# Sequence changes in a nanobody against an LXG domain-containing protein

The target was an LXG domain-containing protein from Lactobacillales, possibly a single domain of it: MFSKTPVELLLKDFSNLLNKCQSCFDLVTTRRYNEYLAILTTAEAYALAEKAYIRCDQNVELQTQEVADFVNAFDEFYFELKQILFHDNDDLVSFAACLKRMQDEYEGLTASFDLL

The starting binder was a nanobody (VHH): EVQLVESGGGLVQPGRSLTLSCAASGSLDRNAQYGWYRQAPGKQRELVAAILPRMTRYADSVKGRFTISRDNAKNSIYLQMNSLRPEDTALYYCARRDSGSKTYDYWGQGTQVTVSS

Modelled complex:
Amino acid sequence: MFSKTPVELLLKDFSNLLNKCQSCFDLVTTRRYNEYLAILTTAEAYALAEKAYIRCDQNVELQTQEVADFVNAFDEFYFELKQILFHDNDDLVSFAACLKRMQDEYEGLTASFDLL
Amino acid sequence: EVQLVESGGGLVQPGRSLTLSCAASGSLDRNAQYGWYRQAPGKQRELVAAILPRMTRYADSVKGRFTISRDNAKNSIYLQMNSLRPEDTALYYCARRDSGSKTYDYWGQGTQVTVSS
Repeated sequence: MFSKTPVELLLKDFSNLLNKCQSCFDLVTTRRYNEYLAILTTAEAYALAEKAYIRCDQNVELQTQEVADFVNAFDEFYFELKQILFHDNDDLVSFAACLKRMQDEYEGLTASFDLL
Repeated sequence: EVQLVESGGGLVQPGRSLTLSCAASGSLDRNAQYGWYRQAPGKQRELVAAILPRMTRYADSVKGRFTISRDNAKNSIYLQMNSLRPEDTALYYCARRDSGSKTYDYWGQGTQVTVSS
């Protein structure tokens, strides 16, 4: 009957993305993790991010500071994830901080849309 | 130390175009947000446009007329301003917001744009 708004769809995209990033984190922080599965899960996270980016491009009301901050937090998380997967980076503290920042940005983002 | 230097401001007639440049003292940070802000006399400073690797943002009043871009090879951010109006008259600042920051902590000194007959 009624369609979802661009905001509702973006929040779902970001929720799905955050859940996938948590899965990536859990995988690569497991001792002797399955590299094949970790790479596939990373590619799924990237695809979810691209879907959300396209939605932002198509909907100017989504081009807010809070959305930009979340997008930037994911870009940093994704960069750190690639360092772990492909460059033998073992600094998991920086990686964990990136995930925490994504979580915090998502919470701030949902609060901003709820109040508007 | 991060330094930002704006240039390209001036006096132009309504309907004309102007390009602002912002030169950074070093390489542009891949995760930072770079933006153009403006302040007219007696007004609060307001966002004009911002650029990230994956997103651009524009104030409603400039959408379709202004375009922000970045050139990593020249360590520069640009603002192309078309169809200028008298209400675009302001001091224009380049600014940088680091990843994880909630504020723009690096600002240029500004370049004046005046749109008048």

The site was largely helical. It combined the target's acidic Asp69, Asp75, Glu76 and Glu105 with polar Gln65 and Asn72 and the more hydrophobic Tyr53, Val67, Ala68, Val71 and Phe79. Residues are numbered sequentially along each chain, not by an antibody scheme.

All structures and binding effects were computed, not measured. Each mutant was made from, and compared with, the best design so far, called the reference.

## 1. Q33Y+R54S+S99H

With Q33Y+R54S+S99H, binding was predicted to be severely compromised. In the reference, the binder's Gln33 and Ser99 hydrogen-bonded to target Gln65 and Glu76, respectively, and its Arg54 formed a salt bridge with target Glu50. The mutant could not be placed reliably, and no single substitution could be blamed.

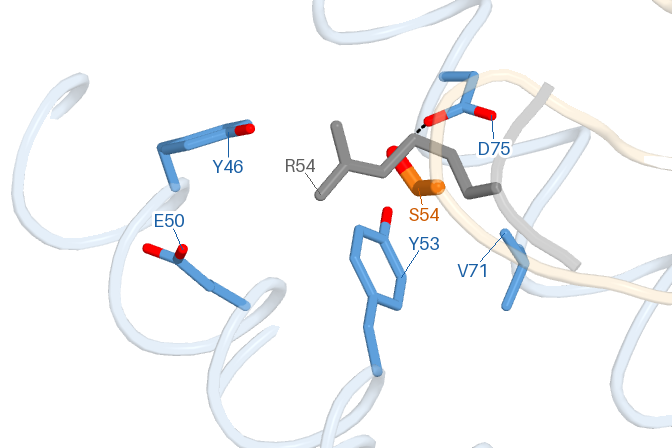
R54S, with the old side chain in gray, the new one in orange and target residues, including Glu50, Tyr53 and Val71, in blue. Each close-up shows one of several predicted models, with close polar atoms joined by dashes; only those that persist from model to model count as bonds in the text.

## 2. R54N

Bearing R54N, the binder was predicted to bind less strongly. Besides pairing with target Glu50, Arg54 in CDR2 had rested against target Tyr53 and Val71. A polar amide may have suited that hydrophobic patch poorly while offering no salt bridge in return, but the mutant's position was too uncertain to tell.

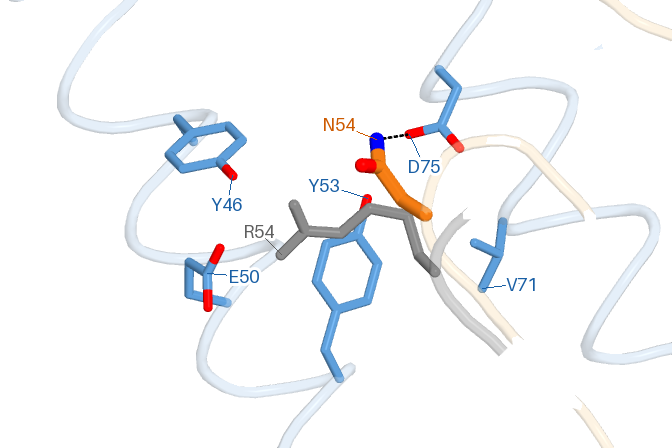
R54N beside target Glu50, Tyr53 and Val71.

## 3. R97Q

When R97Q was introduced, the computed verdict for binding was a large impairment. Arg97 in CDR3 had lain against target Gln65 and formed a salt bridge with target Asp69. No dependable complex emerged, but glutamine is shorter and neutral, so losing the charge pair was a plausible cause.

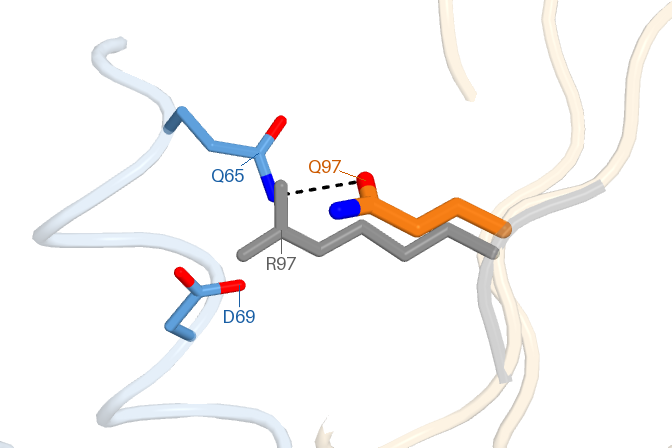
R97Q with target Gln65 and Asp69.

## 4. Y104R

Once the binder acquired Y104R, the complex was expected to be far less stable. Tyr104 in CDR3 had no consistent contact with the target, and the mutant found no clear binding orientation. The contacts did not explain this result, although the tyrosine might have supported the loop's shape.

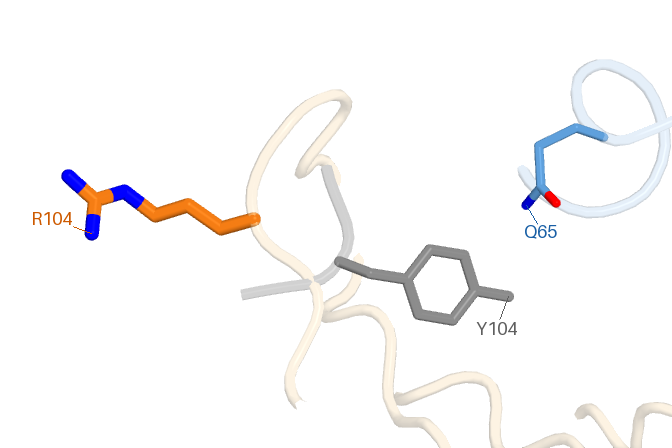
Y104R shown with target Gln65.

## 5. R97S

For R97S, predicted affinity was far below that of the reference. Serine has neither the reach that brought binder Arg97 alongside target Gln65 nor the charge that paired it with target Asp69. Those losses probably mattered, though the mutant's own contacts could not be established.

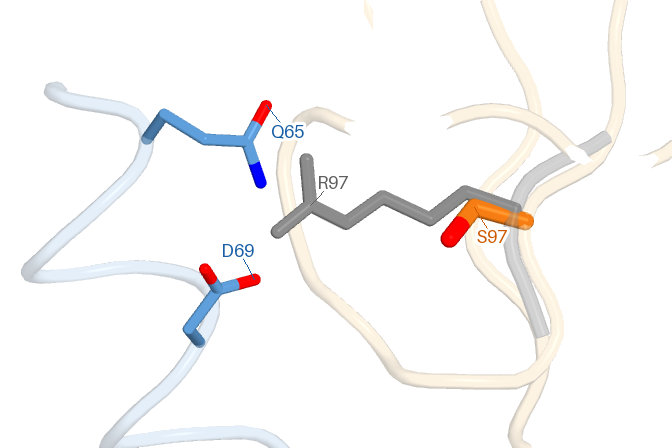
R97S laid onto the reference's pose, with target Gln65 and Asp69.

## 6. L52F+R97K+G100S

With L52F+R97K+G100S, modelled binding was badly compromised. Binder Leu52 had sat against target Ala68, Arg97 had paired with target Asp69, and Gly100 had only grazed target Arg101. Lysine preserved the positive charge, but its different geometry, the phenylalanine's bulk or the loss of a flexible glycine could each have hurt. The mutant gave no trustworthy structure to inspect.

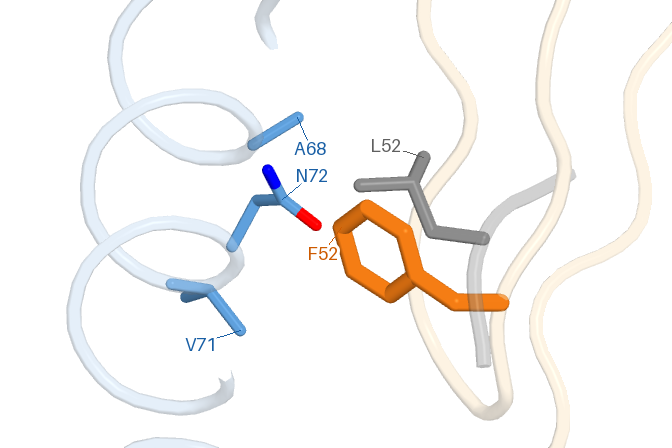
L52F near target Ala68, Val71 and Asn72.

## 7. Q33M

Carrying Q33M, the binder was expected to bind much less strongly. Gln33 in CDR1 had hydrogen-bonded to target Gln65. Methionine is similar in size but lacks the amide, which suggested that polar chemistry mattered here, although the mutant's placement remained unresolved.

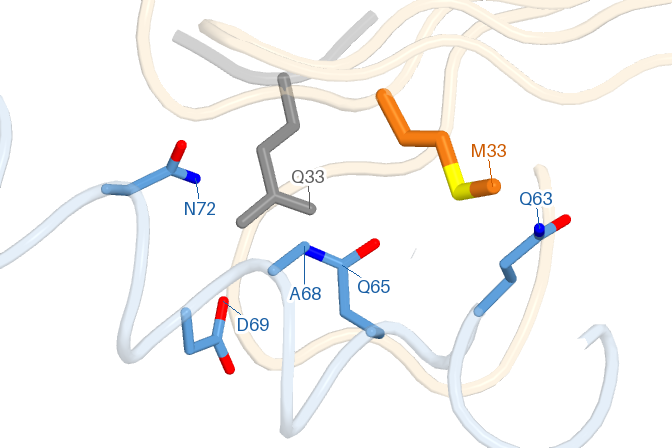
Q33M with target Gln65, Ala68 and Asp69.

## 8. N31F

When N31F was introduced, the computed verdict for binding was a large improvement. Asn31 in CDR1 had offered only a backbone hydrogen bond to target Asn72. Phe31 kept that bond and also settled against target Asp75, Glu76 and Phe79.

The gain probably came from covering more surface, since an aromatic ring can pack against both another ring and the carbon stems of acidic side chains. This mutant became the reference.

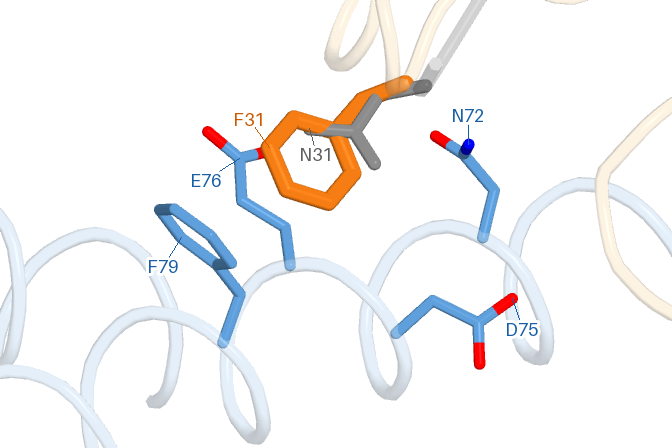
N31F among target Asn72, Asp75, Glu76 and Phe79.

## 9. R97H

Once the binder acquired R97H, the complex was predicted to be much less stable. Where Arg97 had engaged target Gln65 and Asp69, His97 made no lasting contact. Hydrogen bonds also vanished elsewhere, from binder Gln33 to target Asp69, binder Arg57 to the target's Gln63 backbone, and binder Ser99 to target Asn72. Shorter and mostly uncharged, histidine apparently shared the shortcomings of glutamine and serine.

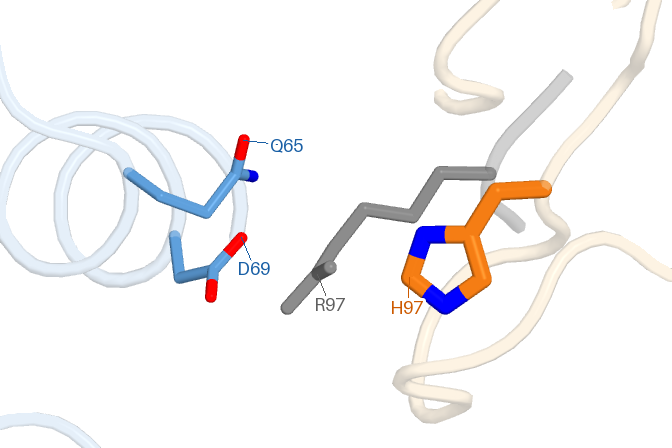
R97H with target Gln65 and Asp69.

## 10. R57F

For R57F, predicted affinity was higher than the reference's. Arg57 in CDR2 had lain along target Gln63, Thr64 and Gln65, hydrogen-bonding to Gln65 and the backbone of Gln63. Phe57 gave up those bonds but covered the same stretch and reached target Ala68.

The bonds from binder Gln33 to target Asp69 and binder Ser99 to target Asn72 disappeared here too, so neither seemed essential. Nonpolar packing appeared to serve position 57 better than hydrogen bonding, and R57F was carried forward with N31F.

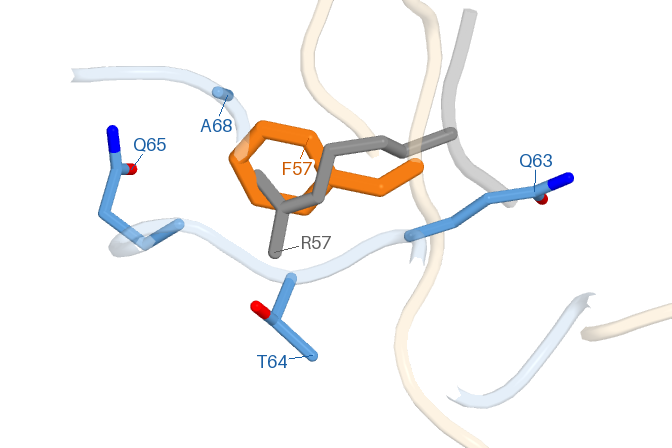
R57F alongside target Gln63, Thr64, Gln65 and Ala68.

## 11. L52G+R54A+F57L

With L52G+R54A+F57L, binding was predicted to improve. Binder Leu52 had contacted target Ala68 and Asn72, whereas Gly52 only brushed Asn72. Ala54 surrendered the salt bridge to target Glu50, but stayed against target Tyr53 and Val71 and gained a backbone hydrogen bond to target Asn72. Leu57 retained the phenylalanine's partners.

Nearby, binder Pro53 now met target Asn72 and Asp75, and binder Met55 reached target Val71, although Phe31 lost its bond to target Asn72 and its contact with Asp75. Smaller side chains may have let CDR2 sit closer to the helix, but no substitution was tested alone. All three entered the reference.

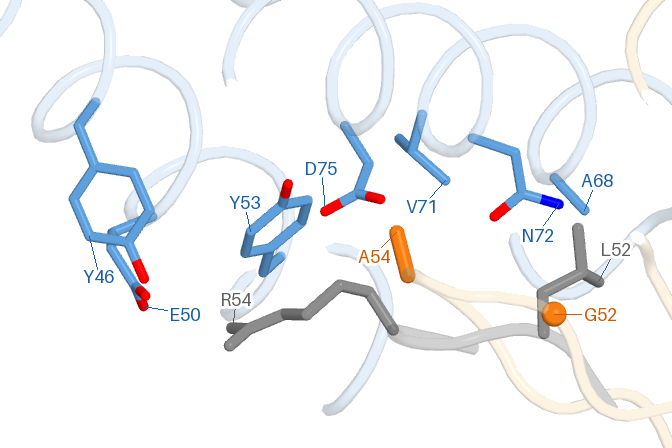
R54A and L52G with target Glu50, Tyr53, Ala68, Val71 and Asn72.

## 12. L28I+Q33E+A54R

Bearing L28I+Q33E+A54R, the binder was predicted to bind far less strongly. Neither leucine nor isoleucine at position 28 held a target contact. Glu33 kept the hydrogen bond to target Gln65, but may have been repelled by target Asp69.

Arg54 regained the salt bridge to target Glu50 and lost the backbone bond to target Asn72. Binder Pro53 left target Asn72 and Asp75, Met55 traded target Cys56 for Gln63, and Phe31 recovered target Asp75. Either the added acid or a reseated CDR2 could have been responsible.

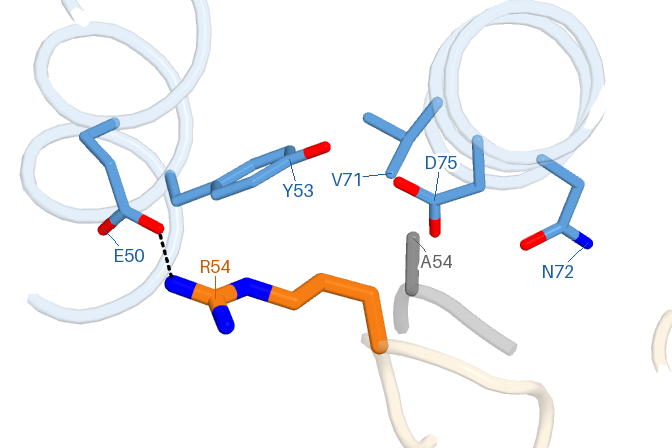
A54R with target Glu50, Tyr53, Val71 and Asn72.

## 13. P53L

When P53L was introduced, the computed verdict for binding was impairment. Binder Pro53 had touched target Asn72 and Asp75, while leucine kept only Asp75. Binder Ala54 and Met55 both lost target Val71, and Ala54 also lost its backbone bond to target Asn72.

Renewed contacts from binder Phe31 to target Asn72 and Asp75, and from binder Ser99 to Asn72, did not compensate. Proline's rigid ring probably helped hold its neighbours in place.

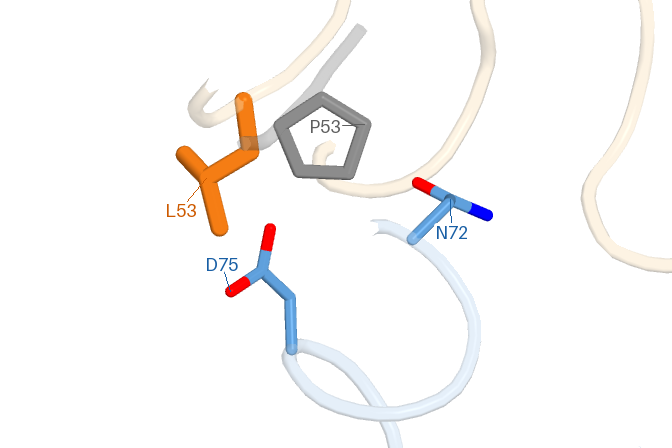
P53L beside target Asn72 and Asp75.

## 14. S99I

Once the binder acquired S99I, the complex was expected to be about as stable as before. Ser99 in CDR3 had hydrogen-bonded to target Glu76 and Arg101, and isoleucine leaned against the same residues instead. Packing seemed to offset the missing bonds, and the reference kept its serine.

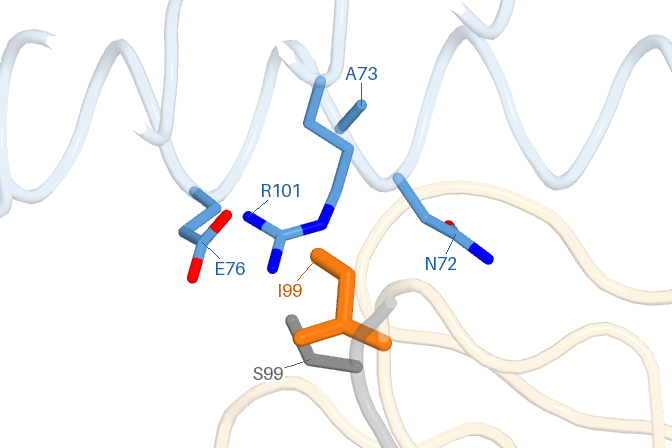
S99I near target Glu76 and Arg101.

## 15. P53Y+L57S+K102N

For P53Y+L57S+K102N, predicted affinity was far lower than the reference's. The binder lost the proline against target Asn72 and Asp75, the leucine covering target Gln63 to Gln65 and Ala68, and the lysine that formed salt bridges with target Asp69 and Glu105. No reliable arrangement was found, and the effects of loop shape, packing and charge could not be separated.

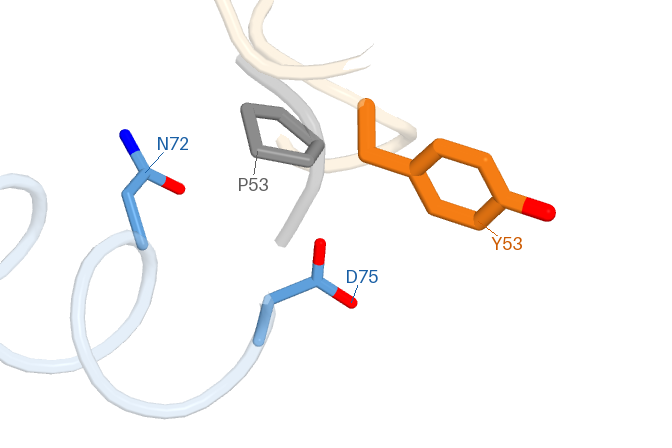
P53Y laid onto the reference's pose, with target Asn72 and Asp75.

## 16. P53R+A54R+D98E

With P53R+A54R+D98E, modelled binding was compromised. Binder Arg53 touched target Asp75 but lost the proline's contact with Asn72. Arg54 formed salt bridges with target Glu50 and Asp75 but lacked alanine's backbone bond to Asn72. Position 98 made no persistent contact before or after.

Binder Phe31 regained target Asn72 and Asp75, while Met55 again exchanged target Cys56 for Gln63. The new salt bridges may not have repaid the disturbance to CDR2, although D98E could also have contributed.

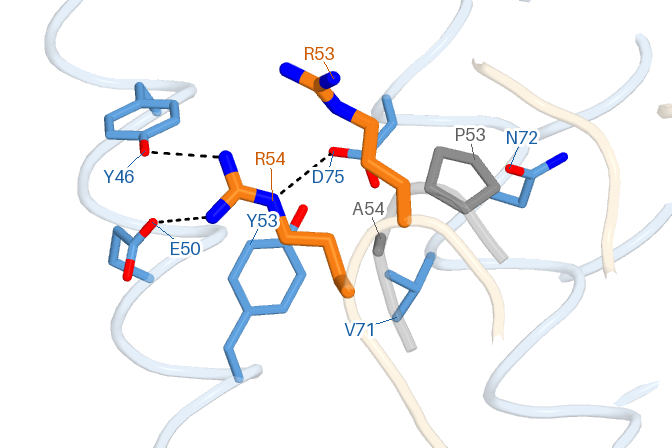
A54R and P53R with target Glu50, Tyr53, Asn72 and Asp75.

## The best design and what the target wants

The best design, mutant 11, differed from the start by N31F+L52G+R54A+R57L. It was predicted to bind far better than the start, through a confidently modelled interface.

Its sequence was: EVQLVESGGGLVQPGRSLTLSCAASGSLDRFAQYGWYRQAPGKQRELVAAIGPAMTLYADSVKGRFTISRDNAKNSIYLQMNSLRPEDTALYYCARRDSGSKTYDYWGQGTQVTVSS

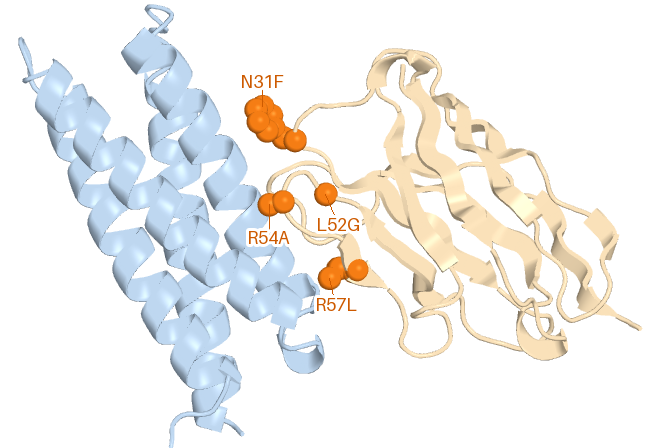
The final complex, with the target in pale blue, the binder in pale orange and side chains that differ from the start as orange spheres.

In CDR1, the predictions favored an aromatic ring at position 31 against target Glu76 and Phe79, the latter also contacted by binder Arg30. At 33, they preferred a neutral amide bonding to target Gln65.

In CDR2, they favored the compact Gly52, Pro53 and Ala54 combination near target Val71, Asn72 and Asp75. Position 57 suited a hydrophobic side chain along target Gln63 to Gln65 and Ala68. Binder Met55 covered target Cys56, Val67, Ala68 and Val71, but was never varied.

In CDR3, they favored arginine at 97, facing target Asp69. Binder Lys102 also paired with the target's acids, though it was never tested alone, and position 99 accepted serine or isoleucine.

The predictions argued against replacing the binder's Arg97, Gln33, Pro53 or even Tyr104, despite that tyrosine's lack of a consistent contact. They also gave no reason to chase salt bridges from the compact CDR2, since both mutants that restored arginine at 54 fared worse, albeit alongside other substitutions.